Scientist: The target is a bacterial GNAT family N-acetyltransferase: MELRQITTGKMDFMDLLLLGDEQEDMVMKYLERGEMAALFDGEDAIALSVVTKEGENLWELKNIAVLPAFQGKGYGKQLVRFWQEKLEGKGILQVGTGETPKTMGFYMACGFQFSHRITDFFVHHYDHPIVEDGILLKDMVYFSYKL

The starting design is a 94-residue minibinder: MSSSDEDDSHEERNRRDYEELSPKIRKIIEKIQKLAGEIFRHPNEDNEEKKEEIRRLFPELEEEMRKEGSPEGVKEKVKEIIDFLRHMFKMILA

This is the structural model for those sequences.
Amino acid sequence: MELRQITTGKMDFMDLLLLGDEQEDMVMKYLERGEMAALFDGEDAIALSVVTKEGENLWELKNIAVLPAFQGKGYGKQLVRFWQEKLEGKGILQVGTGETPKTMGFYMACGFQFSHRITDFFVHHYDHPIVEDGILLKDMVYFSYKL
Amino acid sequence: MSSSDEDDSHEERNRRDYEELSPKIRKIIEKIQKLAGEIFRHPNEDNEEKKEEIRRLFPELEEEMRKEGSPEGVKEKVKEIIDFLRHMFKMILA
Repeated sequence: MELRQITTGKMDFMDLLLLGDEQEDMVMKYLERGEMAALFDGEDAIALSVVTKEGENLWELKNIAVLPAFQGKGYGKQLVRFWQEKLEGKGILQVGTGETPKTMGFYMACGFQFSHRITDFFVHHYDHPIVEDGILLKDMVYFSYKL
Repeated sequence: MSSSDEDDSHEERNRRDYEELSPKIRKIIEKIQKLAGEIFRHPNEDNEEKKEEIRRLFPELEEEMRKEGSPEGVKEKVKEIIDFLRHMFKMILA
């Protein structure tokens, strides 16, 4: 696999972006200003992540997705580690995610710690129920990593 | 108004409040989260020793909180963290 930073044509990755964030208008809120990194198997992107700068010392992981056939192989952690290393010394990297064991375990294993909660985020910002791992998402939980 | 500006203010307050926790409280919180993360990542392994350690750490955390003479913002932050950790532990036990 080869990691590439994507500076143009980010819209070409919409199918993969929608795996990480199910609603296109939510993706469009950050896609243009975001920095994208993707993992390639030859010419095919199999995973991606998008990070935005939210303040002078604050960065946010807005999207991370791995194609189903490539999941469980450490590619998501590789993408997170890329940002942790690239942004070393530049403040805090945060991520908002659903409150599910698999997802929370993933970020805790990447060294993130609980930061805060946004009550009913998935209820208020999506036009349909969001279900992950059999769990209906309501609150968003934020985790943070000191860079 | 962008939520990112408000998020930056929230994270700066959160970092400040977290850093003002006593070192002992921070270490207990971090240990609970590390153990929970290992359990979530390895649900099919024998996690009973990790669960027992988490059970022991909660009373220790609560005792250290009772000793804490911290500002109200820090106390509110600790309560928020404990609520999260307790909810997380209920998910582990389910």

Where do they meet?

Colleague: Binder helices 2 and 4 cover the target's helix around Met104 and Met108 and the neighbouring strand at Phe114. Helix 1 reaches the target's Leu58, Ile92 and Ser115. All structures and binding effects here come from prediction, not laboratory measurement.

Scientist: What does the first step, Q33I, do?

Colleague: It is predicted to bind far worse. In helix 2, Gln33 rests against the target's Gln113 and hydrogen-bonds to the backbone of Phe114. Isoleucine's side chain cannot make that bond, but the variant has no reliable placement, so the cause is uncertain.

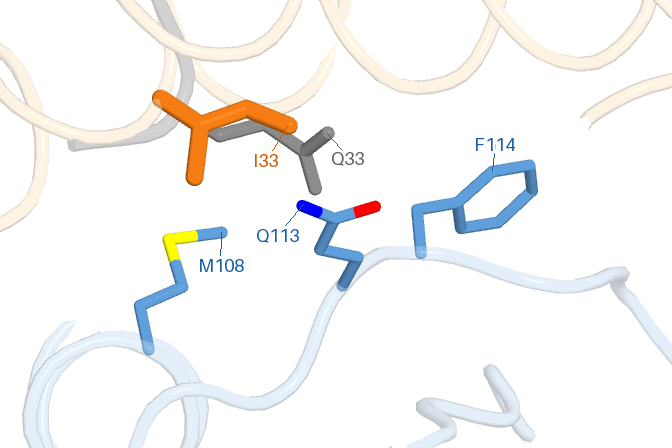
Q33I overlaid on the earlier pose, with the old side chain gray, the new one orange and the target's Met108, Gln113 and Phe114 blue. Dashes in these pictures mark polar contacts in a single prediction; a bond that most other predictions lack is treated as absent in the text.

Scientist: And E19Q with Q33S?

Colleague: The pair is predicted to bind worse. Ser33 loses the backbone bond and only grazes the target, while Gln19 in helix 1 gains faint contact with the target's Ile92 and Lys146. The binder also moves, so neither edit can be blamed alone.

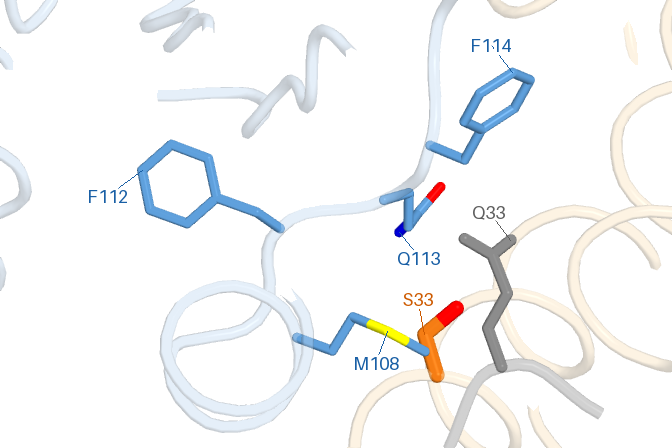
Q33S beside the target's Met108, Phe112, Gln113 and Phe114.

Scientist: What about H10R and A36F?

Colleague: This version is predicted to bind better and becomes the working design. Neither old residue has a lasting contact. Now Arg10 in helix 1 brushes the target's His116 and Ile118, and Phe36 in helix 2 lies against Met108. Covering that greasy methionine plausibly helps, though the edits come together and the binder repositions.

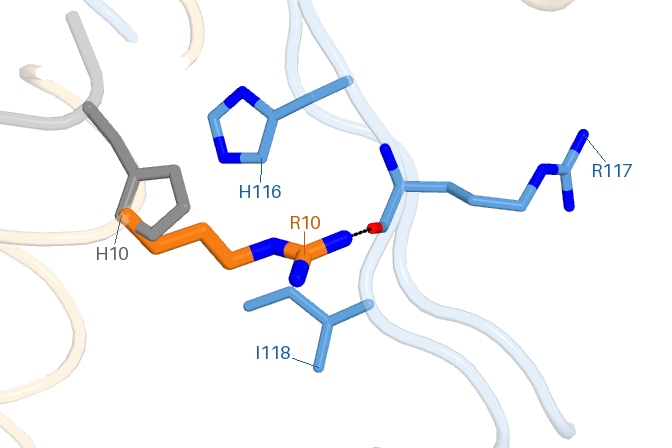
H10R near the target's His116, Arg117 and Ile118.

Scientist: Then F36Y?

Colleague: Predicted binding is about the same, so Phe36 stays. Either ring meets the target's Met108, and the hydroxyl adds no evident contact.

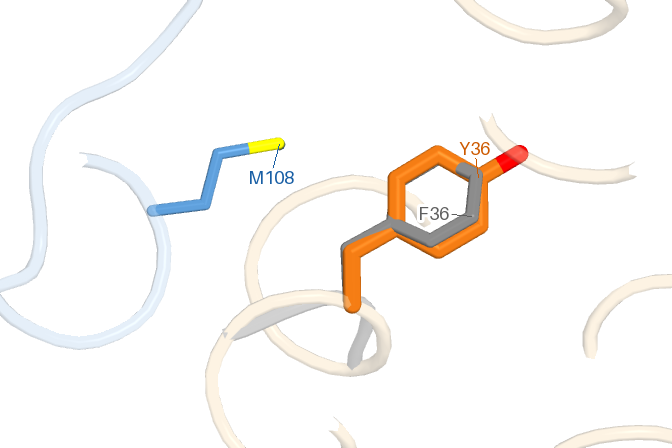
F36Y next to the target's Met108.

Scientist: How do M1S, E11T, R41D and H87R fare together?

Colleague: They give a design predicted to bind better, and all carry forward. Asp41 in helix 2 gives up arginine's contacts with the target's Ala109 for a salt bridge to the target's Lys77. In helix 4, Arg87 turns histidine's faint touch on the target's Glu99 into a salt bridge, despite lying against the like-charged Arg117. Thr11 keeps glutamate's hydrogen bond to the target's Gln94 and also nestles against Leu58. Position 1 stays free of the target. Charge pairing may explain the gain, but this step isolates nothing.

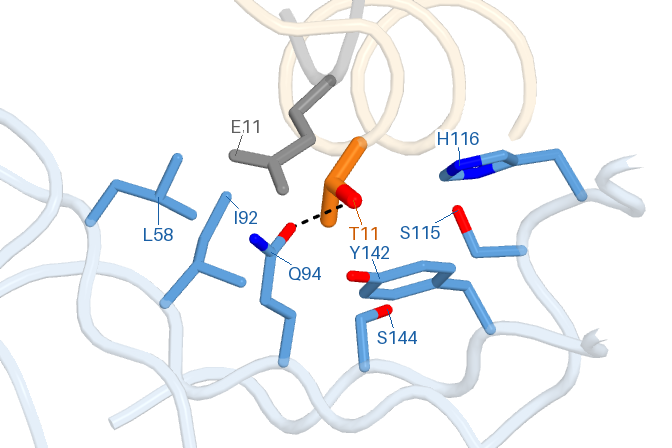
E11T among the target's Leu58, Ile92, Gln94, Ser115 and His116, with the old binder overlaid on the new pose.

Scientist: What follows from T11H, E12N, D41E and R87W?

Colleague: That variant is predicted to bind much worse. The binder shifts, with His11 leaving the target's Leu58 and Gln94 for His116, and Asn12 losing glutamate's light contacts. Trp87 reaches the target's Met104 but forfeits the Glu99 salt bridge. Glu41 still pairs with the target's Lys77, so the trouble may lie elsewhere.

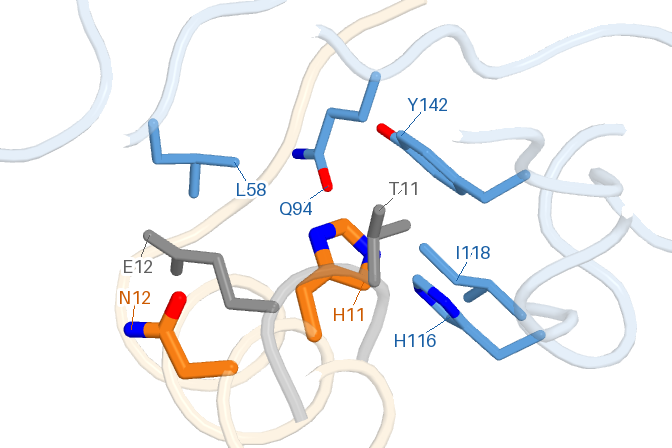
T11H and E12N with the target's Leu58, Gln94, His116, Ile118 and Tyr142, the old binder overlaid on the new pose.

Scientist: And D41P with F84V?

Colleague: Together they are predicted to bind worse. Phe84 in helix 4 fills a hydrophobic patch made of the target's Met104, Met108, Phe114, Val141 and Phe143, whereas the smaller valine reaches only Phe114. Pro41 loses the salt bridge and may strain its helix. Either edit could be costly.

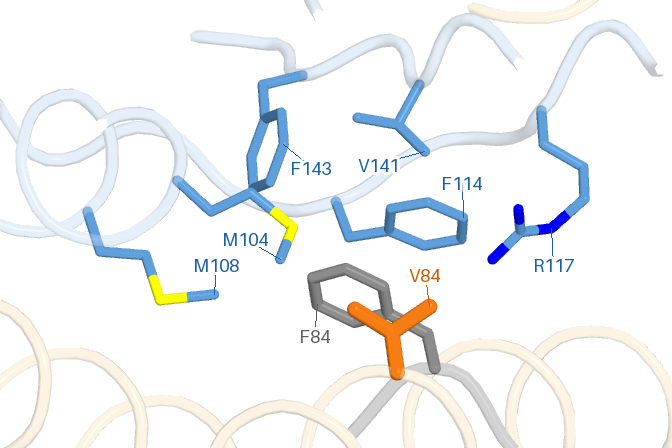
F84V facing the target's Met104, Met108, Phe114, Val141 and Phe143.

Scientist: What about R15Q, Y18H, D41I and M91H?

Colleague: The prediction is that they bind worse than the working design. In helix 1, Gln15 stays against the target's Ile92 but loses arginine's hydrogen bond to Ser144, while His18 hydrogen-bonds to Gln113, which tyrosine simply leans on. Ile41 trades the salt bridge for contact with the target's Ala109. In helix 4, His91 keeps the target's Pro101 but lacks methionine's reach to Glu99 and Met104. The losses cannot be separated.

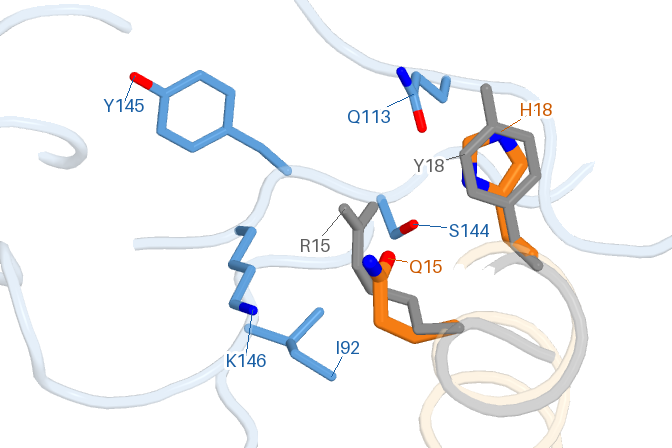
R15Q and Y18H near the target's Ile92, Gln113, Ser144, Tyr145 and Lys146.

Scientist: How about E12L and Y18W?

Colleague: Little change in binding is predicted, and neither is kept. Leu12 settles against the target's Leu58 and Ile92, which glutamate only skims, and Trp18 meets Gln113 as tyrosine does. The extra hydrophobic contact brings no evident net gain.

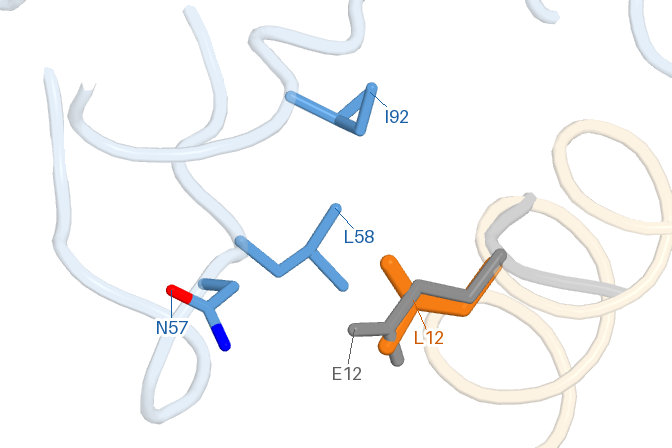
E12L beside the target's Asn57, Leu58 and Ile92.

Scientist: What happens with S1R, N14H, Q33F and R87H?

Colleague: This combination is predicted to bind worse. Arg1 newly brushes the target's Lys62, and His14 turns asparagine's light contact into hydrogen bonds to the backbone of Phe114 and Ser115. However, Phe33 lies against that strand without glutamine's hydrogen bond, and His87 loses the salt bridge to the target's Glu99. Those losses may outweigh the gains.

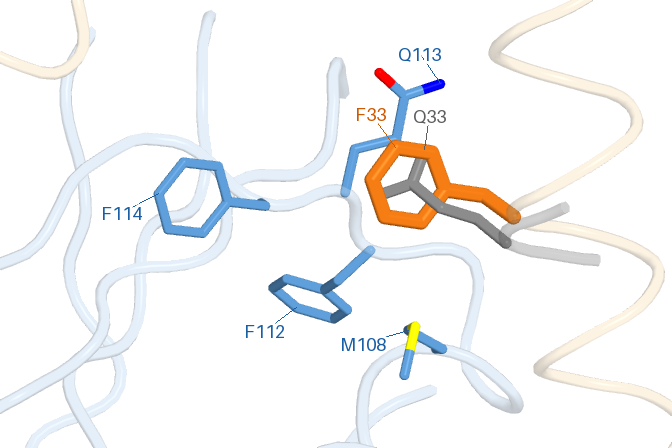
Q33F with the target's Met108, Phe112, Gln113 and Phe114.

Scientist: And D41L alone?

Colleague: It is predicted to bind worse. Leucine only grazes the target's Ala109 and cannot pair with the target's Lys77. As a lone edit, it supports a role for that salt bridge, although the binder's Gln33 and Glu80 also lose contacts with the target's Phe114.

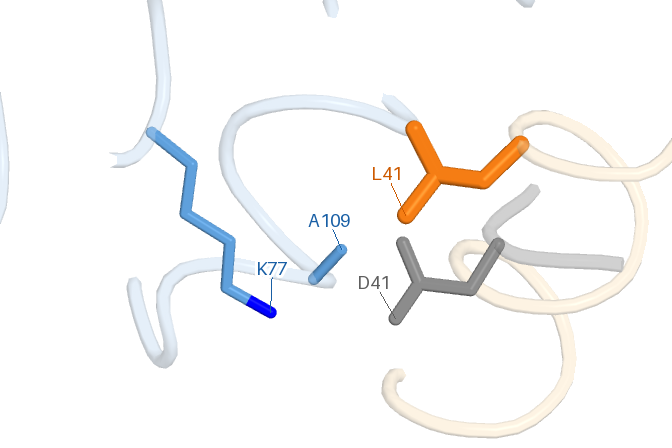
D41L near the target's Lys77 and Ala109.

Scientist: What do S9H, R10H, I81W and R87E do?

Colleague: The result is predicted to bind far worse. His9, in a loop, loses serine's slight touch on the target's Leu58. His10 and, in helix 4, Trp81 keep their predecessors' partners, the target's His116 and Phe114 respectively. Glu87 loses arginine's contacts and shares the charge of the target's Glu99. That reversal is a plausible cause, though tryptophan's bulk could matter too.

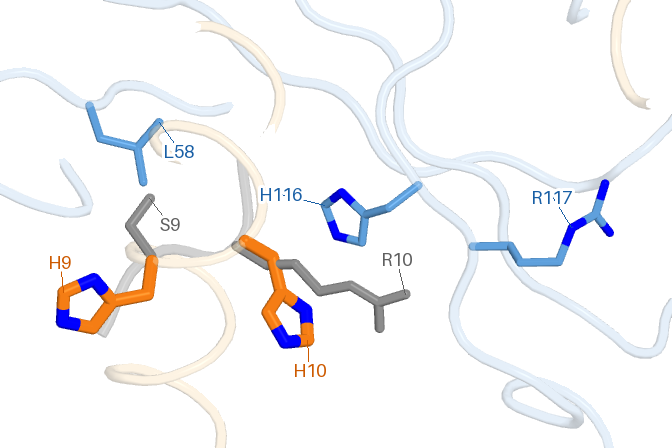
R10H and S9H with the target's Leu58, His116 and Arg117.

Scientist: What about Q33N?

Colleague: Predicted binding holds about level, and Gln33 stays. The shorter asparagine only brushes the target's Met108 and Gln113 and misses the Phe114 backbone. That hydrogen bond therefore seems dispensable in this design.

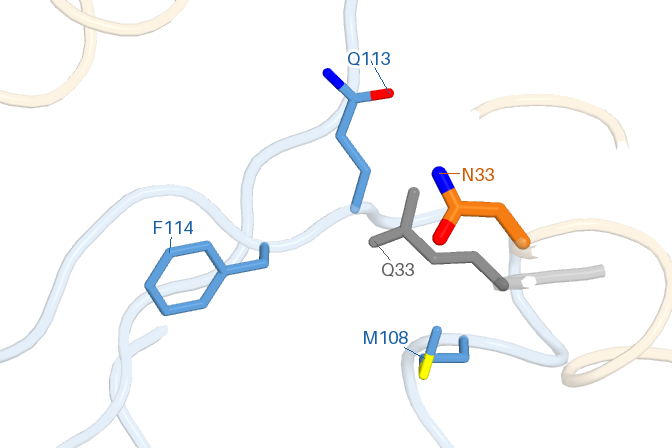
Q33N beside the target's Met108, Gln113 and Phe114.

Scientist: And Q33H?

Colleague: It is predicted to bind about as well, leaving the working design unchanged. Although the binder moves, histidine reproduces glutamine's contacts, including the bond to the target's Phe114 backbone.

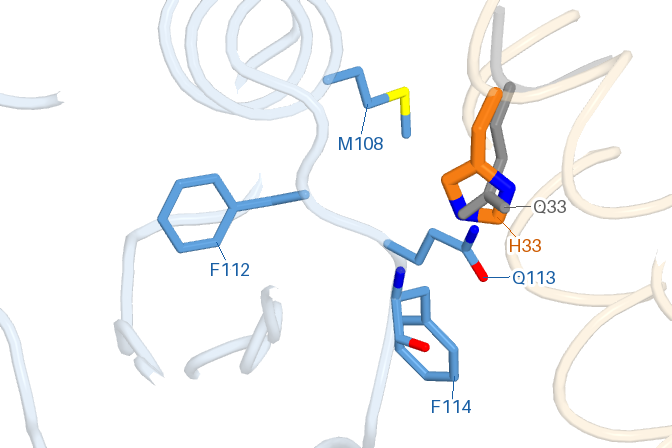
Q33H beside the target's Met108, Phe112, Gln113 and Phe114.

Scientist: Then S1D?

Colleague: There is no appreciable predicted change, so Ser1 remains. Neither residue at this loose end holds on to the target.

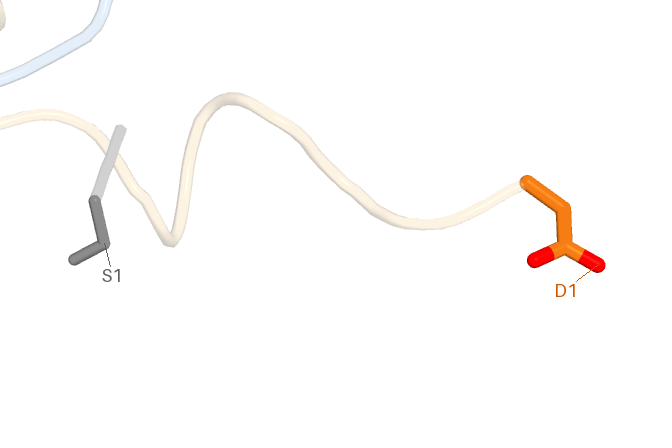
S1D, with the old binder overlaid on the new pose and no target residue close enough to draw.

Scientist: How do E12Y and R87L fare?

Colleague: They are predicted to bind worse. The binder shifts, and Tyr12 skims the target's Glu56 and Asn57, losing glutamate's light touch on Leu58 and Ile92. Leu87 stays near the target's Glu99 but has no charge to pair with it. Every variant that gives up Arg87 is predicted to bind worse, though each carries other edits.

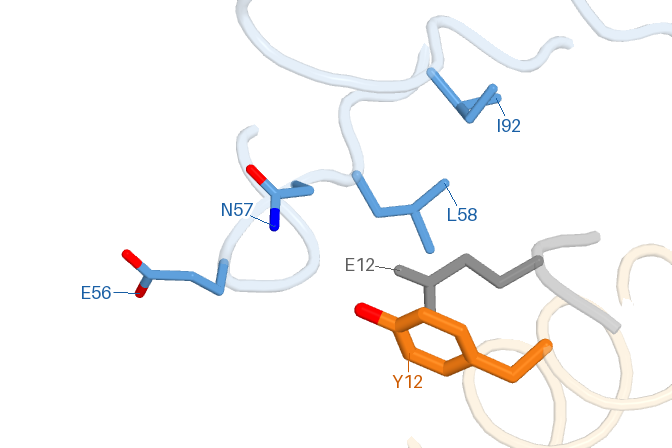
E12Y near the target's Glu56, Asn57, Leu58 and Ile92.

Scientist: And F40Y?

Colleague: That edit is predicted to bind better and enters the working design. Like phenylalanine, Tyr40 in helix 2 lies across the target's Lys102, Gly105 and Phe106, but it loses Ala109. No hydrogen bond from its hydroxyl appears, so the contacts do not explain the gain.

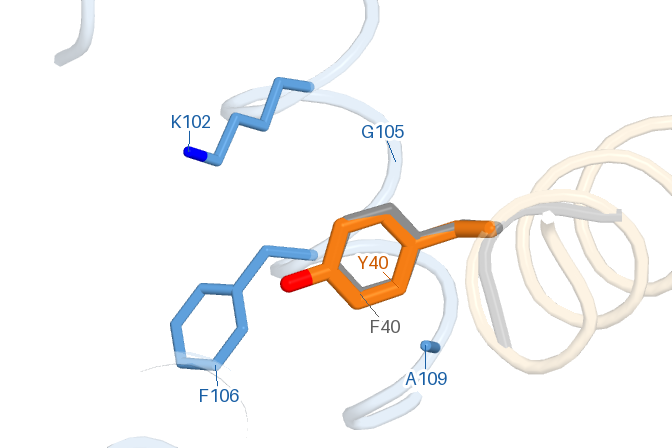
F40Y against the target's Lys102, Gly105, Phe106 and Ala109.

Scientist: Which design is best overall?

Colleague: The one carrying M1S, H10R, E11T, A36F, F40Y, R41D and H87R. It is predicted to bind far better than the start, with a confidently modelled interface. Its sequence is: SSSSDEDDSRTERNRRDYEELSPKIRKIIEKIQKLFGEIYDHPNEDNEEKKEEIRRLFPELEEEMRKEGSPEGVKEKVKEIIDFLRRMFKMILA

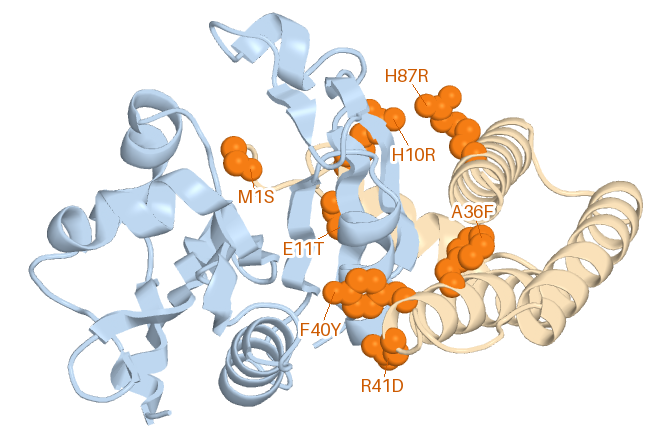
The final complex, with the target pale blue, the binder pale orange and side chains that differ from the start as orange spheres.

Scientist: So what does this target want from a binder?

Colleague: The predictions favor a hydrophobic centre with matched charges around it. The binder's Phe84, Met88 and Met91 cover the patch around the target's Met104, with Ile81 on Phe114. Either phenylalanine or tyrosine at binder position 36 suits the target's Met108, while tyrosine is preferred at 40, over Gly105.

Around that centre, they favor aspartate at binder position 41 for the target's Lys77 and, with less direct evidence, arginine at 87 for Glu99. Along the target's strands, the binder's Thr11, Asn14, Arg15 and Lys77 supply hydrogen bonds, and position 33 accepts glutamine, histidine or asparagine.

The clearest things to avoid are isoleucine at binder position 33 and leucine at 41. Shrinking Phe84 or removing the positive charge at 87 also looks unfavorable, although those edits appear only alongside others.